Designing a helical minibinder against a response regulatory domain

The binder covers a surface where two helical stretches of the target meet neighbouring loops, with hydrophobic side chains in the middle and acidic ones along the edge. The target is a response regulatory domain-containing protein, and the binder is an 80-residue minibinder that faces it with two helices. All structures and outcomes here are computed, and none comes from an assay.

Target sequence: MSPTLPGNTGLPCRLILVVEDEPTIREFLCEILEDEGFATQGVPTADEALVFIDRHPEQVRLLLTDITMPGTLNGAGLANRVRERWPAMPVLVMSGYETPQSSGIRYPVSFIRKPWTIGQILDSVGDALKPEGGRLQ

Starting binder sequence: QSPRRMIKREILQAVYIAIWSEKEMLREILKENKEGEKKEFSEEEKKEIKKIKEEAKEIQEKARQLARIILRMIREIIND

The predicted pose of the binder on its target:
Amino acid sequence: MSPTLPGNTGLPCRLILVVEDEPTIREFLCEILEDEGFATQGVPTADEALVFIDRHPEQVRLLLTDITMPGTLNGAGLANRVRERWPAMPVLVMSGYETPQSSGIRYPVSFIRKPWTIGQILDSVGDALKPEGGRLQ
Amino acid sequence: QSPRRMIKREILQAVYIAIWSEKEMLREILKENKEGEKKEFSEEEKKEIKKIKEEAKEIQEKARQLARIILRMIREIIND
């Protein structure tokens, strides 16, 4: 099976998956990222994010998630699941209160402290998508 | 298009901060009332606390409505 997108030999659609329960903030995040040239998909829950990633993991180049969300799975659980199953996918976590130590996340992920600035979001996304030329993996 | 993008980012940043600040204020109010629930409040005080919580939720809903309108306007008018 070869699901190739039309019109381009380079893969055009590798999106940032934005997981945020507040619909206005979710739309803001997608808008600012799209202004910088990133494709995005917003979902309101960690459960919906997992369904999306399970269906098309190759389409997601980065996960940007809030840590506290309604549902059976929160953002820490999402981050753990994603890092376990798709270890190459960068994960950025937006957190108001949790530290890396208190979050329950068992893998290295980047934290963005709330309240964030748009510059912090864009810098963190850019850093997460950089090739690891200066670090061995 | 740099000036339009800068204005857009300033507006979005301000709206985000307003939403965050209102949510944080509500969280602190509800946290403080949670501790106060272990203290005995009069029935009149309980009614007032409930009224304040309802008014805070109403304000939050209106702020979210305004933010959506601003975002729609940004998409339709400023993104050109």

Each mutant is built on the best design so far, called the reference, and compared with it. Mutated residues always belong to the binder, and the partners they contact belong to the target.

We begin in the first helix with p.Gln13Leu, p.Tyr16Leu and p.Ile17Val. Gln13 hydrogen-bonds to the backbone of target Trp116 and Ile118, Tyr16 lies among Ile25, Phe28 and Pro115 while hydrogen-bonding to Trp116, and Ile17 touches Pro115. The predicted call is far worse. No reliable binding arrangement emerges. Leucine cannot make side-chain hydrogen bonds, which may explain the loss, but the mutations cannot be judged separately.

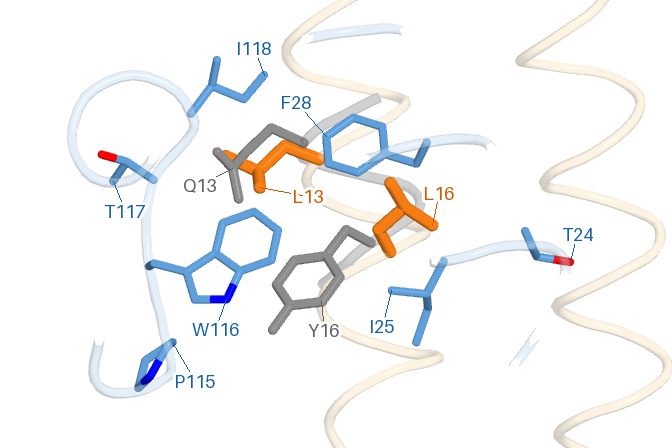
p.Tyr16Leu and p.Gln13Leu near target Phe28, Trp116 and Ile118, with old side chains gray, new ones orange and target residues blue. Only one of the repeated predictions is pictured each time, with dashes for its possible hydrogen bonds; the description keeps to bonds found in a majority of the models.

Next come p.Val15Leu, p.Trp20Phe and p.Arg64Ser. Val15 touches target Phe28, Trp20 rests against Lys114 and Pro115, and Arg64, in the second helix, forms a salt bridge with Glu22. When these enter the reference, predicted binding improves. Leu15 and Phe20 keep the old partners, while Ser64 hydrogen-bonds to Glu22 and Thr24. Binder Lys23 now reaches Glu22, and binder Arg68 reaches Thr24. A small polar residue may let the second helix settle closer, although the credit is shared. All three mutations are carried forward.

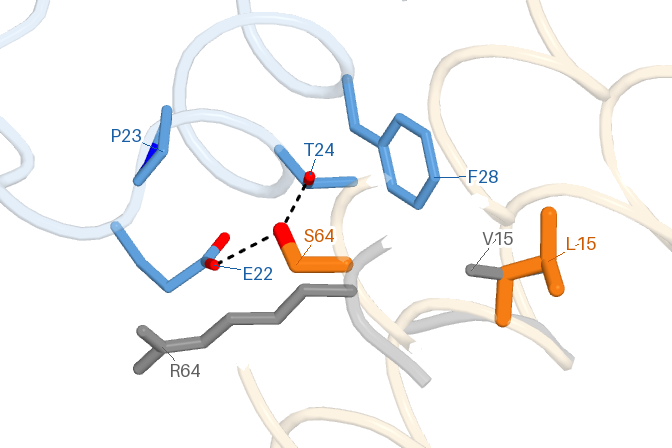
p.Arg64Ser and p.Val15Leu beside target Glu22, Thr24 and Phe28.

The mutations p.Glu58Lys and p.Gln65Asn alter second-helix residues with no lasting target contact. The modelled interaction keeps about the strength of the reference. Binder Arg68 gains a salt bridge to Glu27, but both new side chains stay clear of the target, which probably explains the indifference. Neither is kept.

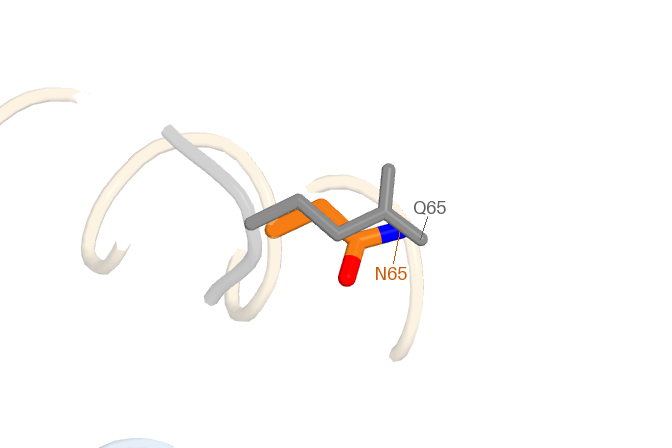
p.Gln65Asn, with no target residue near enough to be drawn.

Now consider p.Tyr16Arg with p.Ser64Ala. Tyr16 sits against target Ile25, Pro115 and Trp116, and Ser64 hydrogen-bonds to Glu22 and Thr24. The computed verdict is far worse, and the binder's placement becomes uncertain. Arginine would bring a charge into a largely hydrophobic pocket, and alanine lacks the serine hydroxyl, so either could be responsible.

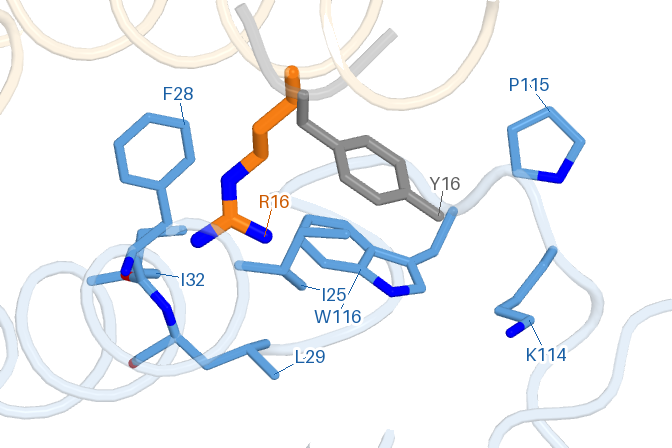
p.Tyr16Arg, overlaid on the earlier design's pose, among target Ile25, Phe28, Pro115 and Trp116.

Near the start of the first helix lie p.Arg5Tyr and p.Lys8Asn. Arg5 hydrogen-bonds to the backbone of target Asp35, and Lys8 forms salt bridges with Glu31 and Asp35. With these substitutions, predicted binding is greatly weakened. The model finds no dependable way to dock the mutant. Both remove positive charge facing an acidic edge, a plausible cause.

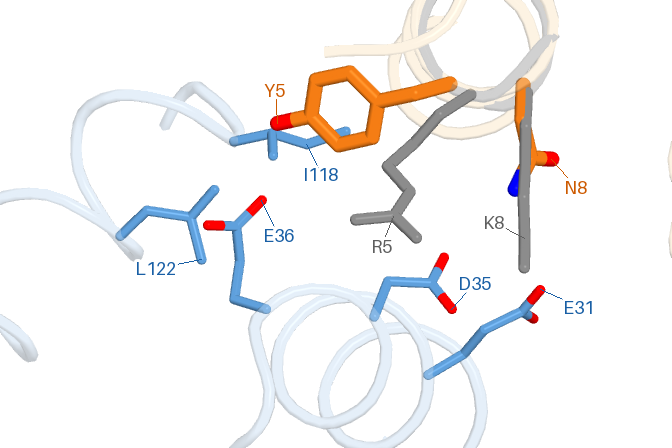
p.Arg5Tyr and p.Lys8Asn near target Glu31, Asp35 and Glu36.

The next mutant combines p.Arg9His and p.Ile19Val. Arg9 pairs with target Glu36 and touches Ile118, while Ile19 lies against Thr24 and Ile25. The interaction is predicted to gain strength over the reference. His9 keeps Ile118 and trades the salt bridge for a hydrogen bond to Asp35. Val19 retains its partners and adds Glu22, and binder Lys23 gains salt bridges to Glu20 and Asp21. The shorter side chains may allow a closer fit along the helix. This mutant becomes the reference.

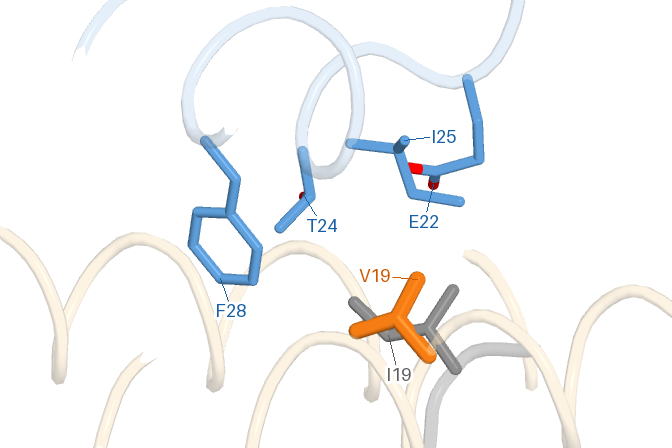
p.Ile19Val beside target Glu22, Thr24 and Ile25.

With p.Tyr16Ser and p.Arg27His, we change the tyrosine that hydrogen-bonds to target Trp116 and an arginine that leans on and hydrogen-bonds to Tyr97. The prediction is far worse, with no trustworthy complex to inspect. Serine has a hydroxyl but neither the reach nor the bulk of tyrosine, so it probably leaves the pocket empty. The shorter His27 may contribute too.

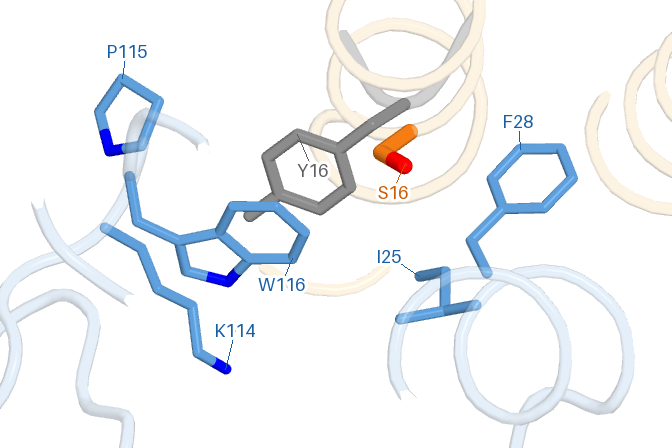
p.Tyr16Ser among target Ile25, Phe28, Pro115 and Trp116.

Take p.Leu15Arg and p.Lys23Arg. Leu15 touches target Phe28, and Lys23 bridges to Glu20 and Asp21. When the pair is introduced, computed binding is weakened. Arg23 reproduces the lysine's contacts, whereas Arg15 loses hold of Phe28. Binder Val19 also loses Thr24, and binder Arg72 its salt bridge to Glu27. The likelier culprit is Arg15, since an exposed aromatic ring is well served by a hydrophobic neighbour.

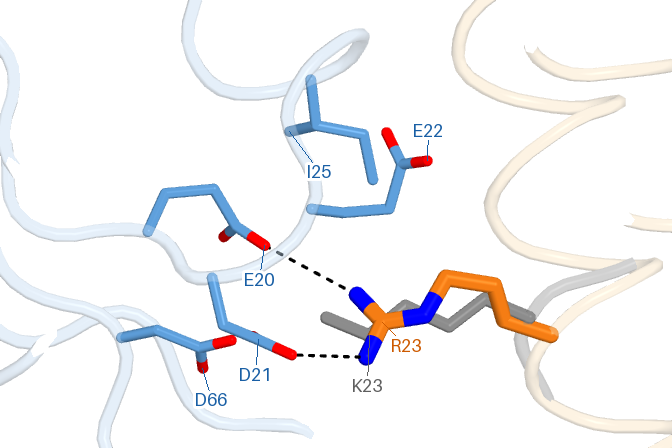
p.Lys23Arg beside target Glu20, Asp21 and Glu22.

In the second helix, p.Ala67Leu and p.Leu71Asn replace an alanine that only grazes target Thr24 and Phe28 and a leucine that covers Glu27, Phe28 and Glu31. The modelled interaction loses much strength against the reference. Leu67 reaches Phe28, but Asn71 offers only a hydrogen bond to Glu31, and several contacts elsewhere disappear. Polar asparagine probably covers the ring poorly, and the bulkier Leu67 may displace the helix.

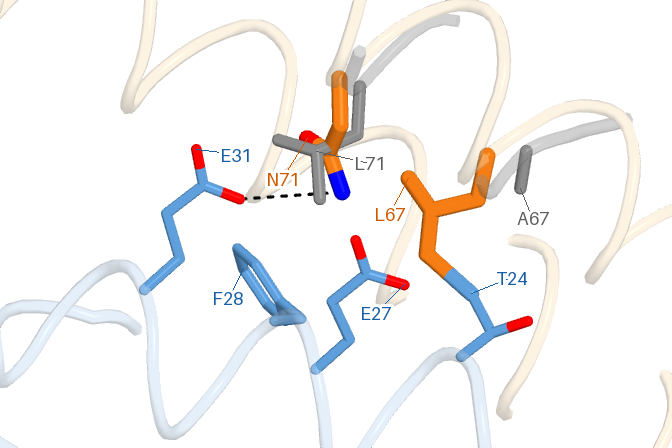
p.Leu71Asn and p.Ala67Leu facing target Thr24, Glu27, Phe28 and Glu31.

The mutations p.Tyr16Phe and p.Glu24Asp act on the tyrosine bonded to target Trp116 and a glutamate that hydrogen-bonds to Tyr97. The predicted call is far worse, and no convincing binding mode remains. Phenylalanine keeps the ring and lacks only the hydroxyl, suggesting that tyrosine's hydrogen bonding matters along with its bulk. The shorter Asp24 could also be at fault.

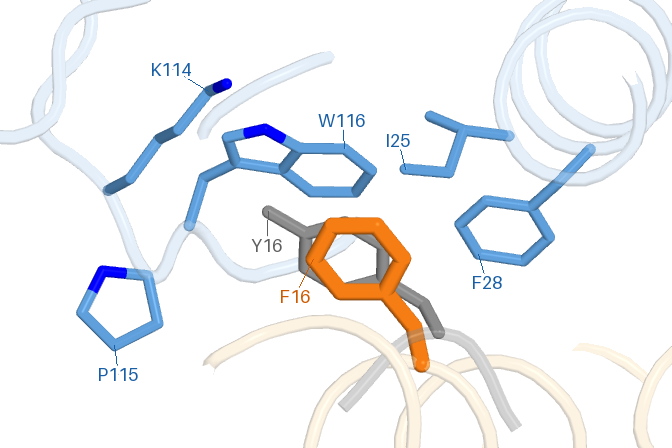
p.Tyr16Phe among target Ile25, Phe28, Pro115 and Trp116.

We turn to p.Phe20Met and p.Arg75Ser. Phe20 rests on target Lys114 and Pro115, and Arg75 forms salt bridges with Glu27 and Glu31. Introducing them sharply weakens predicted binding. Met20 touches only Pro115, and Ser75 makes just a hydrogen bond to Glu31. The mutant gives up both a flat ring against the loop and charge pairing with the helix, and either loss may matter.

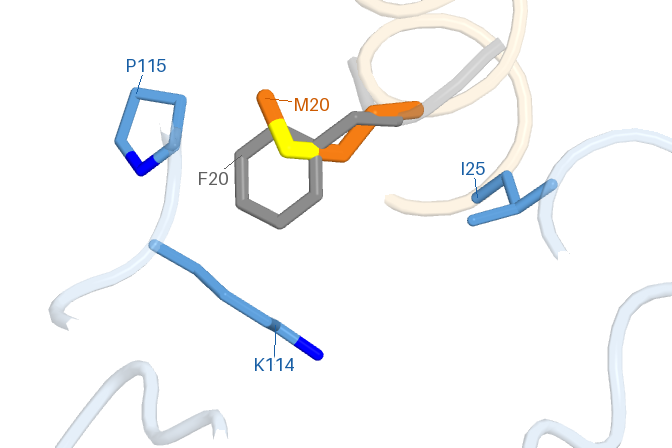
p.Phe20Met near target Ile25, Lys114 and Pro115.

Then come p.Ile17Thr and p.Phe20Ile, both at residues touching target Pro115, with Phe20 also covering Lys114. The computed interaction falls far below the reference in strength. Thr17 makes no lasting contact, Ile20 merely brushes Ile25 and Lys114, and binder Glu24 and Arg27 lose their hydrogen bonds to Tyr97. Uncovering Pro115 is a likely cause. Tryptophan and phenylalanine at position 20 both span Lys114 and Pro115, whereas neither aliphatic replacement does.

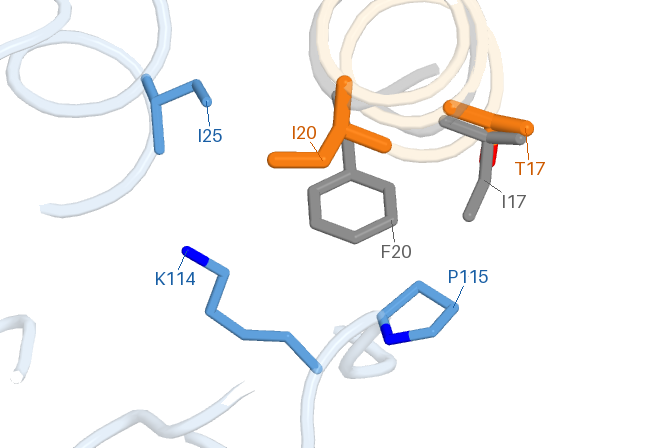
p.Phe20Ile and p.Ile17Thr near target Ile25, Lys114 and Pro115.

Consider p.Leu30Phe and p.Leu71Phe. Leu30 has no regular target partner, while Leu71 lies across Glu27, Phe28 and Glu31. The predicted call is better. Phe30 stays off the interface, Phe71 contacts Phe28 and Glu31, and binder Leu12 gains Glu31 and Ile32, although a few contacts go, including the salt bridge from binder Lys23 to Glu20. Aromatic packing against Phe28 is the likely benefit, but an indirect effect of Phe30 is possible. Both join the reference.

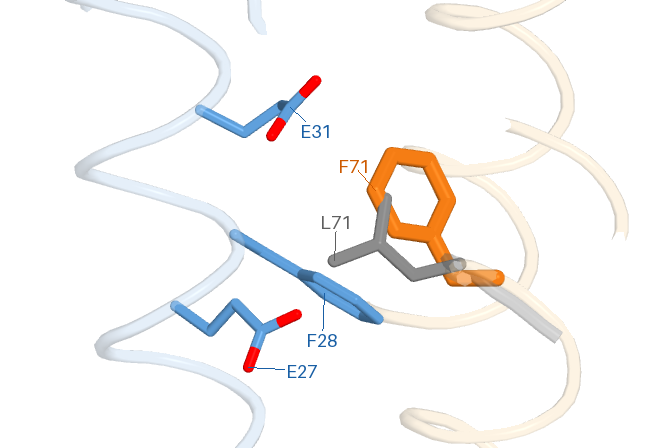
p.Leu71Phe against target Glu27, Phe28 and Glu31.

The next pair is p.Leu12Ile and p.Asp80Gln. Leu12 nestles among target Phe28, Glu31, Ile32 and Ile118, and Asp80 ends the chain without engaging the target. With these in place, predicted binding is essentially unchanged. Ile12 keeps the same partners and Gln80 finds none, so this hydrophobic site seems to accept either isomer. The reference stays as it is.

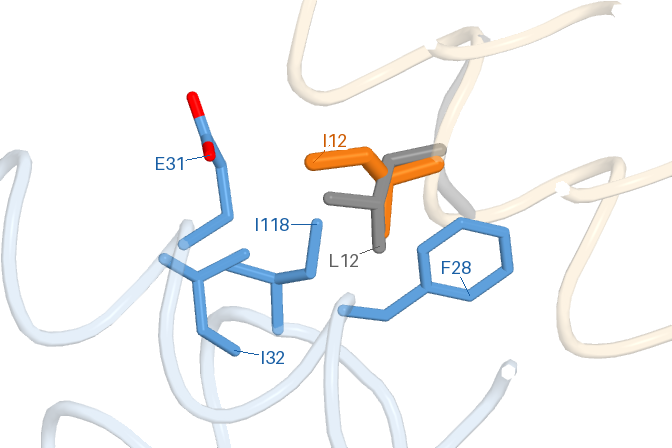
p.Leu12Ile among target Phe28, Glu31, Ile32 and Ile118.

Another mutant carries p.Arg27Asp, p.Lys46Val and p.Arg68Tyr. Arg27 leans on target Tyr97, Lys46 makes no stable target contact, and Arg68 lies along Pro23, Thr24 and Glu27, hydrogen-bonding to Thr24. The modelled interaction loses a great deal of strength. Neither Asp27 nor Val46 engages the target. Tyr68 hydrogen-bonds to Glu27 but gives up Pro23 and the bond to Thr24, and contacts shift along the first helix. Replacing two arginines, one with an acid, probably suits this acidic target poorly.

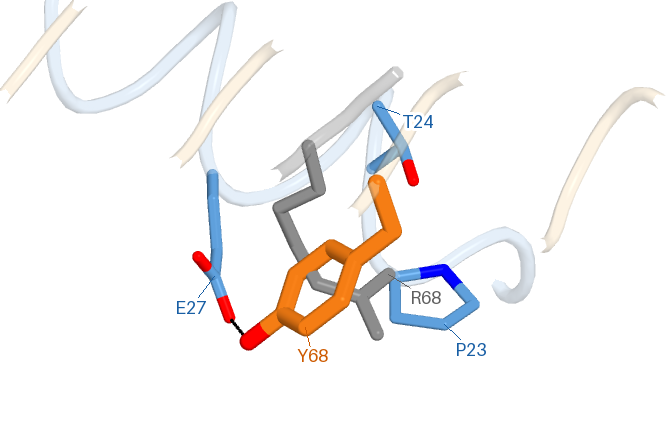
p.Arg68Tyr beside target Pro23, Thr24 and Glu27.

Now p.Leu12Ile is paired with p.Arg68Tyr, changing the leucine beside target Phe28 and the arginine bonded to Thr24. The computed call is worse. Ile12 again keeps its partners, Tyr68 touches Thr24 and Glu27 without hydrogen bonding, and binder Arg72 loses its salt bridge to Glu27. Since p.Leu12Ile appeared harmless earlier, the loss probably comes from p.Arg68Tyr. The steeper drop in the previous mutant suggests an added cost from its other mutations.

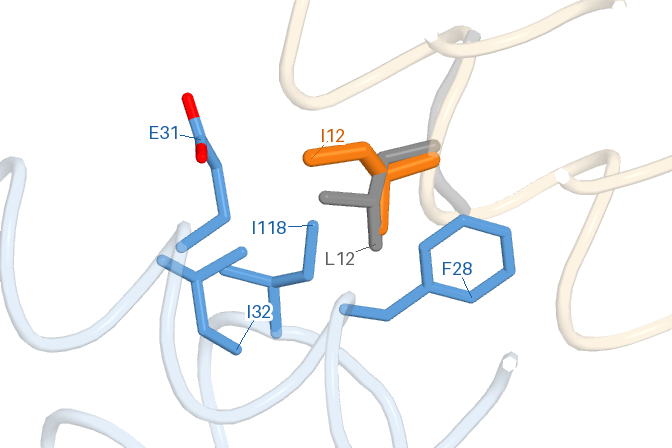
p.Leu12Ile within reach of target Phe28, Glu31, Ile32 and Ile118.

The best design overall carries p.Arg9His, p.Val15Leu, p.Ile19Val, p.Trp20Phe, p.Leu30Phe, p.Arg64Ser and p.Leu71Phe. It is predicted to bind far better than the starting design, with a confidently modelled interface.

Final binder sequence: QSPRRMIKHEILQALYIAVFSEKEMLREIFKENKEGEKKEFSEEEKKEIKKIKEEAKEIQEKASQLARIIFRMIREIIND

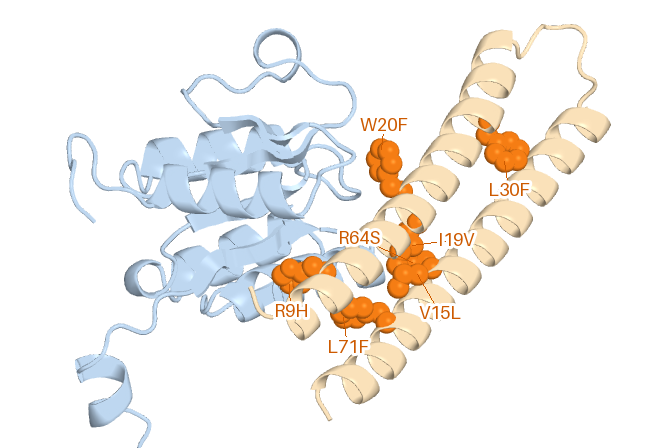
The final complex, with the target pale blue, the binder pale orange and the side chains that differ from the start as orange spheres.

What does this target want? The predictions favor hydrophobic cover for target Phe28 and its neighbours, supplied by leucine or isoleucine at binder position 12, leucine at 15, valine at 19 and phenylalanine at 71. Against the target loop from Lys114 to Thr117, they favor Ile17, an aromatic ring at 20, and the hydrogen bonds of Gln13 and Tyr16. Every mutant lacking Tyr16 loses its predicted placement, although each carries another mutation too.

Around this core, the predictions favor basic binder residues at 5, 8, 23, 68, 72 and 75 facing the target's acidic edge, Arg27 against target Tyr97, and compact polar residues in His9 and Ser64. They argue against replacing Tyr16, putting charged or polar side chains at 15 or 71, shrinking the cover over target Pro115, and stripping positive charge from the rim without new contacts to compensate. Because the mutations come in groups, these preferences are inferences from the pattern as a whole.